User: How does this nanobody sit on its target, a bacterial methylmalonyl-CoA epimerase?

Target: MLNGLDHIGIAVADLEQAVPLWLKITGGKLVHREIVASQKVEVAVIEIGSLHVELLRGVSDDSPIAKFIAARGAGIHHIALRSTAAQEELDRLKQTGVRLIDETVRTGAEDSRVGFIHPKSVEGVLLEVVEPGHK

Starting nanobody: QVQLQESGGGSVQAGGSLRLSCVASGSIDDTDFLDWYRQAPGKQRELVAGILGEDRTIYGDFVKGRFTISRDNAKNTVYLQMDSLKPEDTAVYYCAAGDIWIAREDYVYWGHGTQVTVSS

This is the structural model for those sequences.
Amino acid sequence: MLNGLDHIGIAVADLEQAVPLWLKITGGKLVHREIVASQKVEVAVIEIGSLHVELLRGVSDDSPIAKFIAARGAGIHHIALRSTAAQEELDRLKQTGVRLIDETVRTGAEDSRVGFIHPKSVEGVLLEVVEPGHK
Amino acid sequence: QVQLQESGGGSVQAGGSLRLSCVASGSIDDTDFLDWYRQAPGKQRELVAGILGEDRTIYGDFVKGRFTISRDNAKNTVYLQMDSLKPEDTAVYYCAAGDIWIAREDYVYWGHGTQVTVSS
């Protein structure tokens, strides 16, 4: 079962510029920073009350985030919805006929389990199903 | 599913030119990029040039204006014009296609590759 908003992912060209700007504007706090090698991204997690914003930078020119920015510009990349059982949600969604990017969960930030639904199934919005990592 | 076939490789003297072609077939409307990569023996694959989204082009730093990527949508073909070739440009050149949303290498479609050899 999907159970609320986990985070919003924002594609940015430069974390050294974006993080201070977001902290200044939102009054939030930087709670995590990580390179997710399997996704070729560096993520900075900003907590704003109960909201998490993930600022995402491509670590290389072939990173999906770098390509996204080159093609579409910096901005909102995805909306992530929380689940306690991400693989079960992907299996259920596969049976509904939606177009999955991931049929099997993969590792995301903070040792989470994640999978993406292709934007063509969801009005041009990239949706992520995320099972948060254990502490 | 996208299928890619490269052509136009070969041997050339330094300073010469070659034009590579990549014909894409299958479900190409599902791809958001068409790129050229190269791989020399013992080196990692590196981006040479790409067309992203609505014809936005990118080039690897080593290109320095010597190569030009272009696309003929009517023929589903991407070209790489390579001028002022150097011996360090010797590599297998690959066409690649995929979706800017997907961060996994196994969802990128690759061609078979075409050899480019530049002699001194």

Advisor: Structures and binding changes here all come from computation, not measurement. Numbering is sequential along each chain, not by an antibody scheme.

The nanobody's CDR3 lays Trp101 against the target's Phe68, Arg72, His77, Pro119 and Leu126. In CDR1, Phe33 and Asp35 meet the target's Lys67, while Asp30 pairs with its Arg99 and Lys120. CDR2 rests on the target helix carrying Lys67, Ala70 and Ala71.

User: Arginine in place of Leu52, with aspartate in place of Ile102, would impair recognition. True?

Advisor: True, predicted recognition falls sharply. Leu52 lies against that target helix, and CDR3's Ile102 against the target's Ile101. Charging both greasy contacts may be costly, but the variant's placement is uncertain.

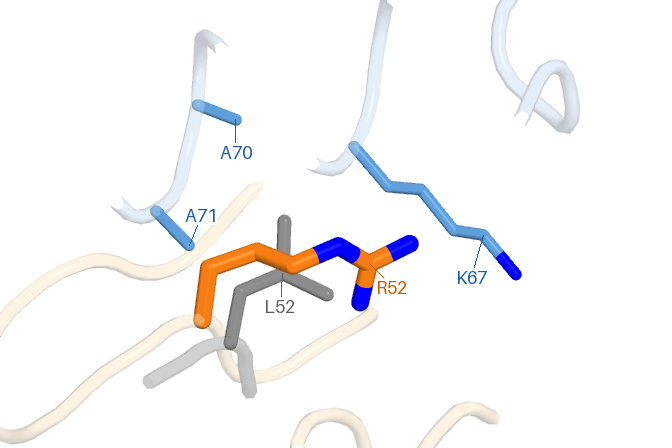
Arginine (orange) in place of Leu52 (gray), overlaid on the earlier pose near the target's Lys67, Ala70 and Ala71 (blue). Only one of the repeated predictions is pictured each time, with dashes for its possible hydrogen bonds; the discussion ignores those that don't recur across predictions.

User: Is arginine in place of Leu52, with phenylalanine in place of Trp101, a stronger binder than the start?

Advisor: No, it is predicted to be much weaker, with no reliable pose. Phenylalanine may cover less of tryptophan's broad patch, though arginine near the target's Lys67 could also be responsible.

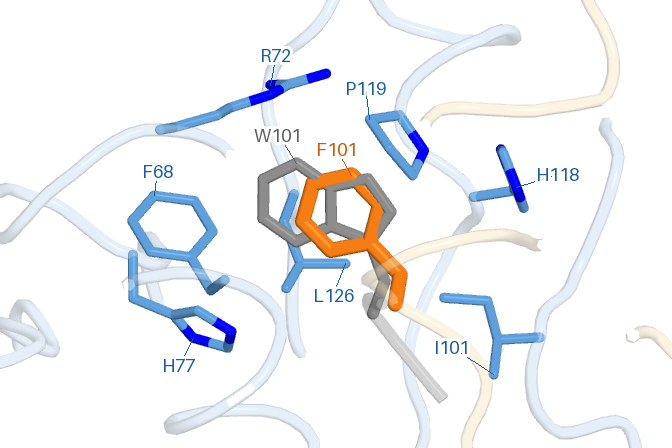
Phenylalanine in place of Trp101, near the target's Phe68, Arg72 and Leu126.

User: Would lysine in place of Asp30, with tyrosine in place of Arg56, help or hurt?

Advisor: Hurt, the model predicts, without settling on a pose. Lysine reverses a charge facing two basic target residues, and tyrosine removes CDR2's arginine hydrogen bond to the target's Ala70 backbone. Either could matter.

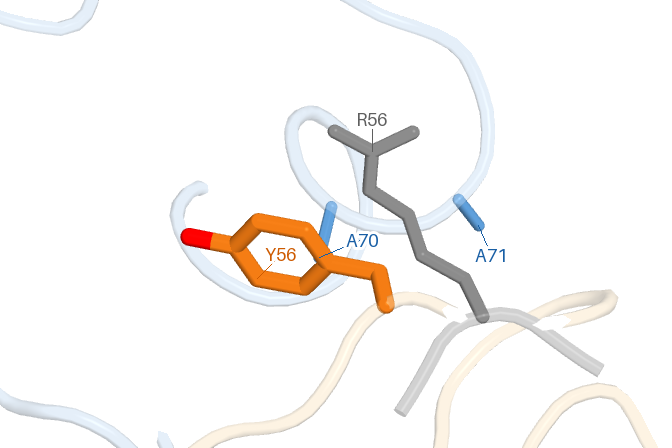
Tyrosine in place of Arg56, near the target's Ala70 and Ala71.

User: Does glutamate in place of Asp29, with proline in place of Ala103, outperform the start?

Advisor: No, it is expected to underperform. Asp29 makes a backbone hydrogen bond with the target's Lys120, and Ala103 touches the target's Gln39 and Pro64. Proline might constrain CDR3, but no dependable pose shows this.

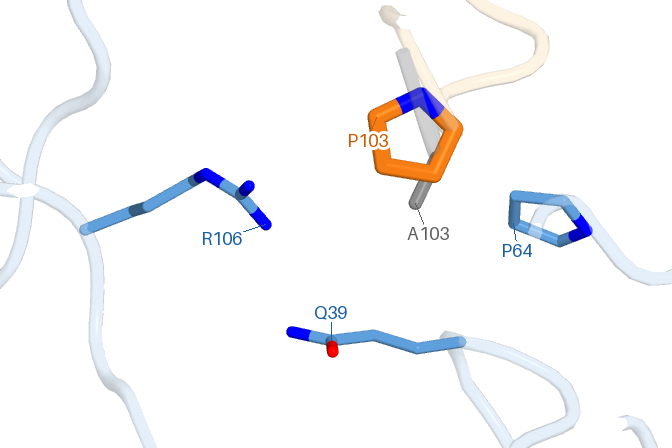
Proline in place of Ala103, near the target's Gln39 and Pro64.

User: How does serine in place of Glu54, with tyrosine in place of Ala103, fare?

Advisor: Worse, by prediction. CDR2's Glu54 has no lasting target contact, so suspicion falls on fitting a rigid ring at 103, though the new contacts are unresolved.

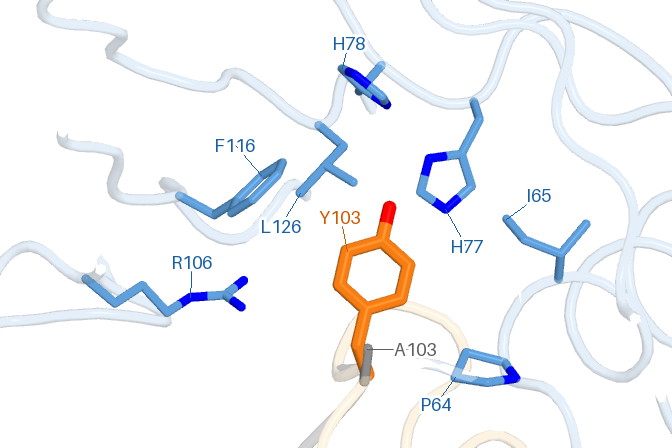
Tyrosine in place of Ala103, near the target's Pro64, Ile65 and His77.

User: Isoleucine in place of Arg56, with leucine in place of Ala103, would impair recognition. True?

Advisor: Not true; predicted recognition improves, making this the best design so far. Ile56 trades the hydrogen bond for packing on the target's Ala71. Leu103 keeps alanine's contacts and reaches the target's Ile65 and His77. Both plausibly bury more nonpolar surface.

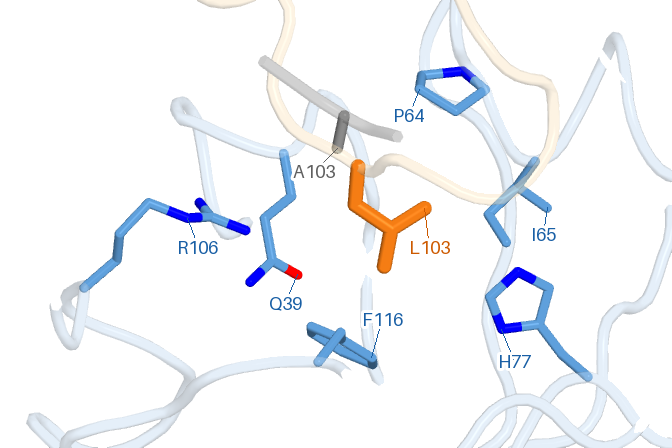
Leucine in place of Ala103, near the target's Gln39, Pro64, Ile65 and His77.

User: Does serine in place of Arg104 make a stronger binder than that?

Advisor: Yes, stronger in the model, and it carries forward. CDR3's Arg104 pairs with the target's Asp102 but crowds the target's Arg106, probably repelling it. Serine hydrogen-bonds to Arg106 instead, and the nanobody's Tyr107 picks up Asp102.

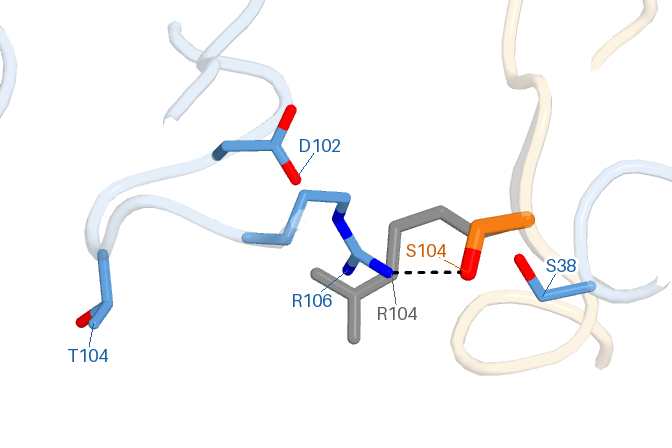
Serine in place of Arg104, near the target's Asp102 and Arg106.

User: Would valine in place of Trp101, with alanine in place of Ser104, help or hurt?

Advisor: Hurt badly, by prediction. Valine gains a backbone hydrogen bond to the target's His77 but loses its Arg72 and Pro119. Alanine lacks the hydroxyl that bonds to the target's Arg106. Both losses may contribute.

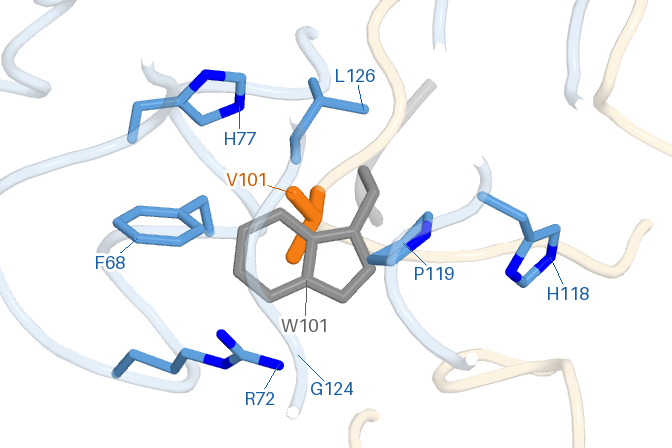
Valine in place of Trp101, near the target's Phe68, His77 and Leu126.

User: Does tryptophan in place of Phe33, with isoleucine in place of Leu52, outperform the best design so far?

Advisor: It does in the prediction, and both mutations stay. Leu52 by now only grazes the target's Ala71, whereas isoleucine meets its Lys67. Tryptophan keeps phenylalanine's contact with that lysine, perhaps covering more of its hydrocarbon stem.

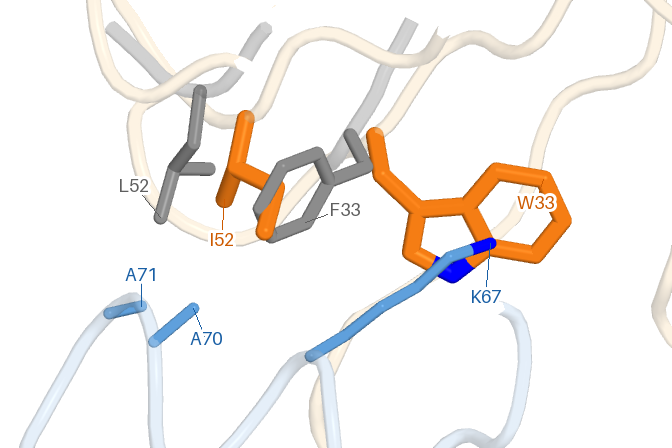
Tryptophan in place of Phe33 and isoleucine in place of Leu52, near the target's Lys67 and Ala71.

User: How does glutamine in place of Trp33, with tryptophan in place of Asp35, compare?

Advisor: It fares far worse in the model. Glutamine makes no stable contact, and Trp35 leans on the target's Lys67 but cannot replace aspartate's salt bridge. That lysine seems to favor a ring and a countercharge together.

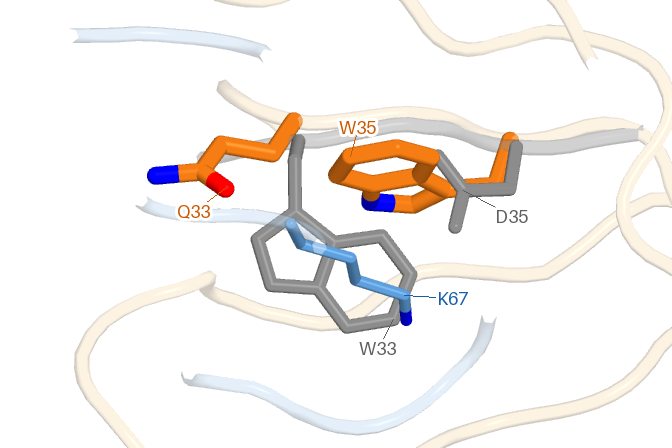
Tryptophan in place of Asp35 and glutamine in place of Trp33 near the target's Lys67, with the old binder overlaid on the new pose.

User: Histidine in place of Ile52 would impair recognition. True?

Advisor: True, the predicted loss is large. Histidine touches the target's Ala71 instead of Lys67, and the nanobody's Tyr37 loses its hydrogen bond to the target's Asp62. A polar ring apparently fits poorly here.

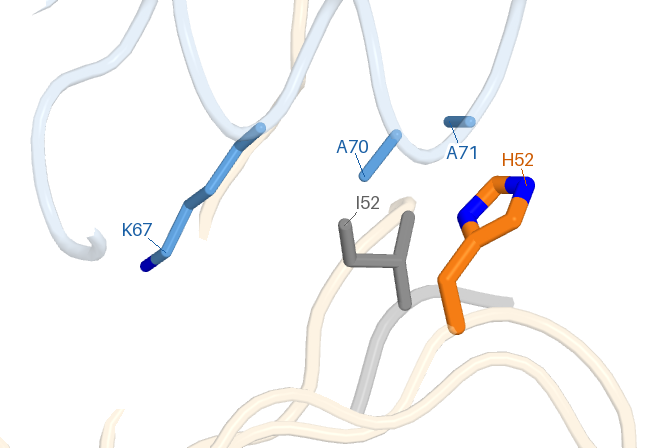
Histidine in place of Ile52, near the target's Lys67 and Ala71.

User: Does serine in place of Asp35, with lysine in place of Ser104, bind more strongly?

Advisor: No, far more weakly by prediction, and its position is unclear. Serine removes the countercharge for the target's Lys67, while lysine would return positive charge near the target's Arg106. Both are plausible causes.

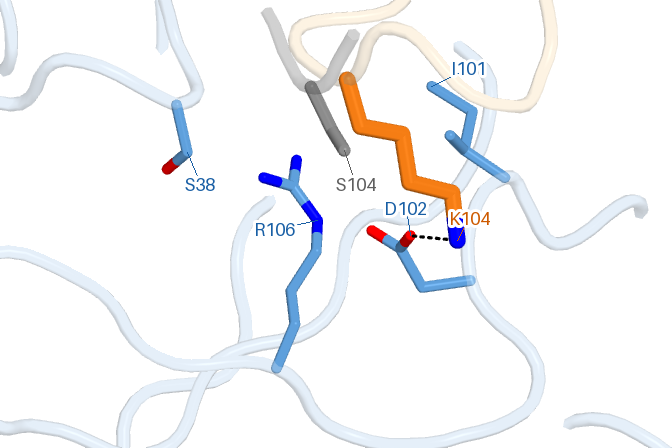
Lysine in place of Ser104, near the target's Asp102 and Arg106.

User: Would phenylalanine in place of Trp33 help or hurt?

Advisor: It is expected to hurt. Both rings contact the target's Lys67, so the contacts alone don't explain it. This reversal does show that tryptophan contributes to the predicted gain, perhaps through its broader face.

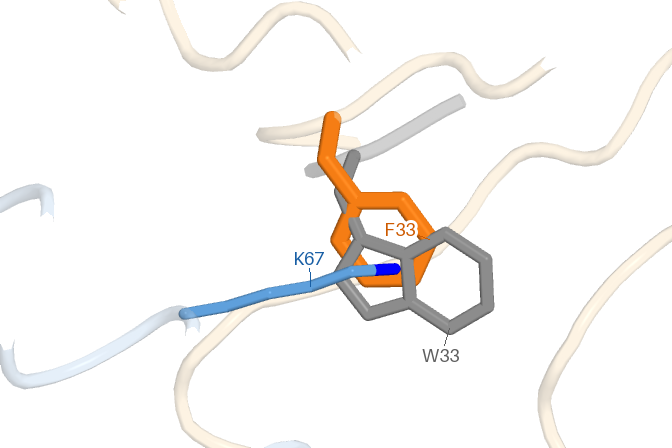
Phenylalanine in place of Trp33, near the target's Lys67.

User: Does threonine in place of Ile52, with threonine in place of Asp99, outperform the best design so far?

Advisor: No, it falls far short in the model. Thr52 leaves the target's Lys67 and only brushes its Ala71, while CDR3's Thr99 loses aspartate's hydrogen bond to the target's His118. Their shares can't be separated.

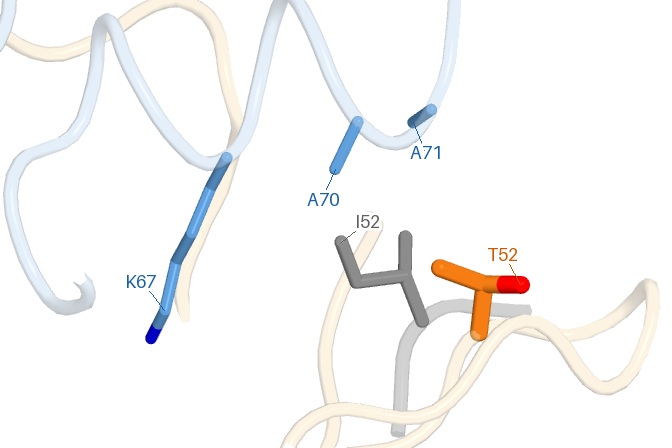
Threonine in place of Ile52, near the target's Lys67 and Ala71.

User: How does arginine in place of Ser104, with aspartate in place of Glu105, fare?

Advisor: Worse, the model predicts. Arginine regains its salt bridge to the target's Asp102 but again crowds the target's Arg106, which the nanobody's Asp106 stops packing against. Either acid at 105 scarcely reaches the target, so repulsion seems the likelier cause.

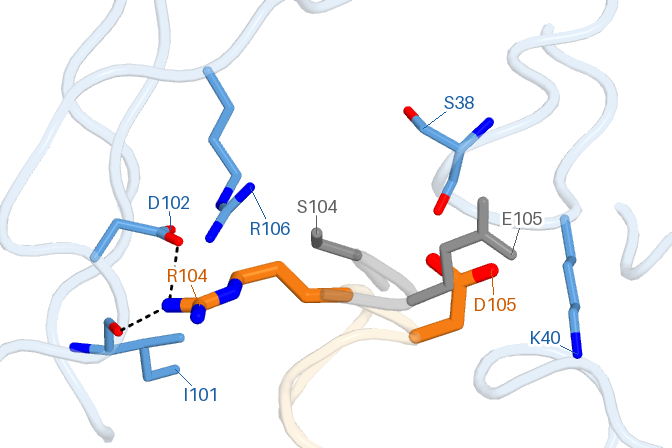
Arginine in place of Ser104 and aspartate in place of Glu105, near the target's Lys40, Asp102 and Arg106.

User: Glutamate in place of Ile102 would impair recognition. True?

Advisor: True, predicted recognition declines. Glutamate still touches the target's Ile101, but probably pays for holding a charge against hydrocarbon. The neighboring Leu103 also shifts from the target's Ile65 to its Phe116.

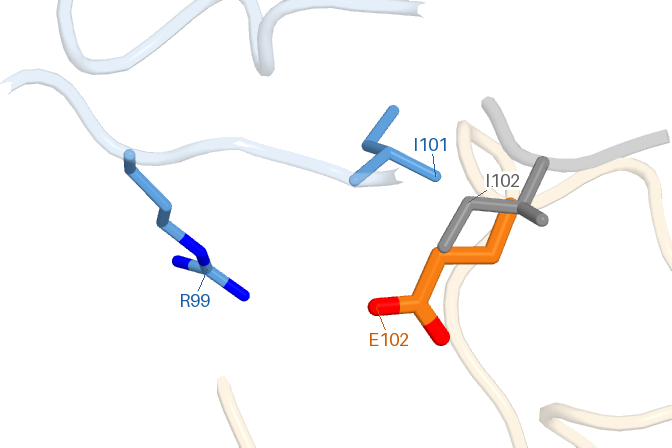
Glutamate in place of Ile102, near the target's Arg99 and Ile101.

User: Which design is best overall?

Advisor: The one carrying Trp33, Ile52, Ile56, Leu103 and Ser104. It is predicted to bind far better than the start, with a confidently modelled interface.

Final nanobody: QVQLQESGGGSVQAGGSLRLSCVASGSIDDTDWLDWYRQAPGKQRELVAGIIGEDITIYGDFVKGRFTISRDNAKNTVYLQMDSLKPEDTAVYYCAAGDIWILSEDYVYWGHGTQVTVSS

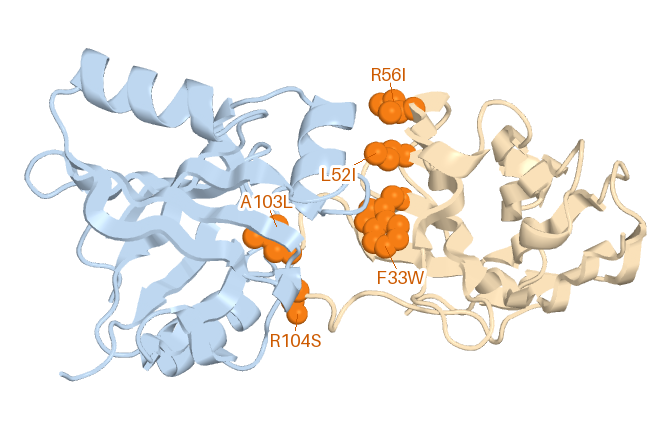
The final complex, with the target pale blue, the nanobody pale orange and side chains that differ from the start as orange spheres.

User: What does this target want from a binder?

Advisor: The predictions favor surrounding the target's Lys67 with tryptophan at 33, aspartate at 35 and isoleucine at 52, with Ile56 on the target's nearby alanines. In CDR3 they favor Trp101 on the patch around the target's Phe68, nonpolar side chains at 102 and 103, Asp99 by the target's His118, and a small hydrogen-bonding serine at 104.

They disfavor polar or charged residues at 52, acids at 102 and positive charge beside the target's Arg106. Shrinking Trp101, removing Asp35 or Asp99, and putting proline or tyrosine at 103 also look unfavorable, though that evidence comes only from paired mutations.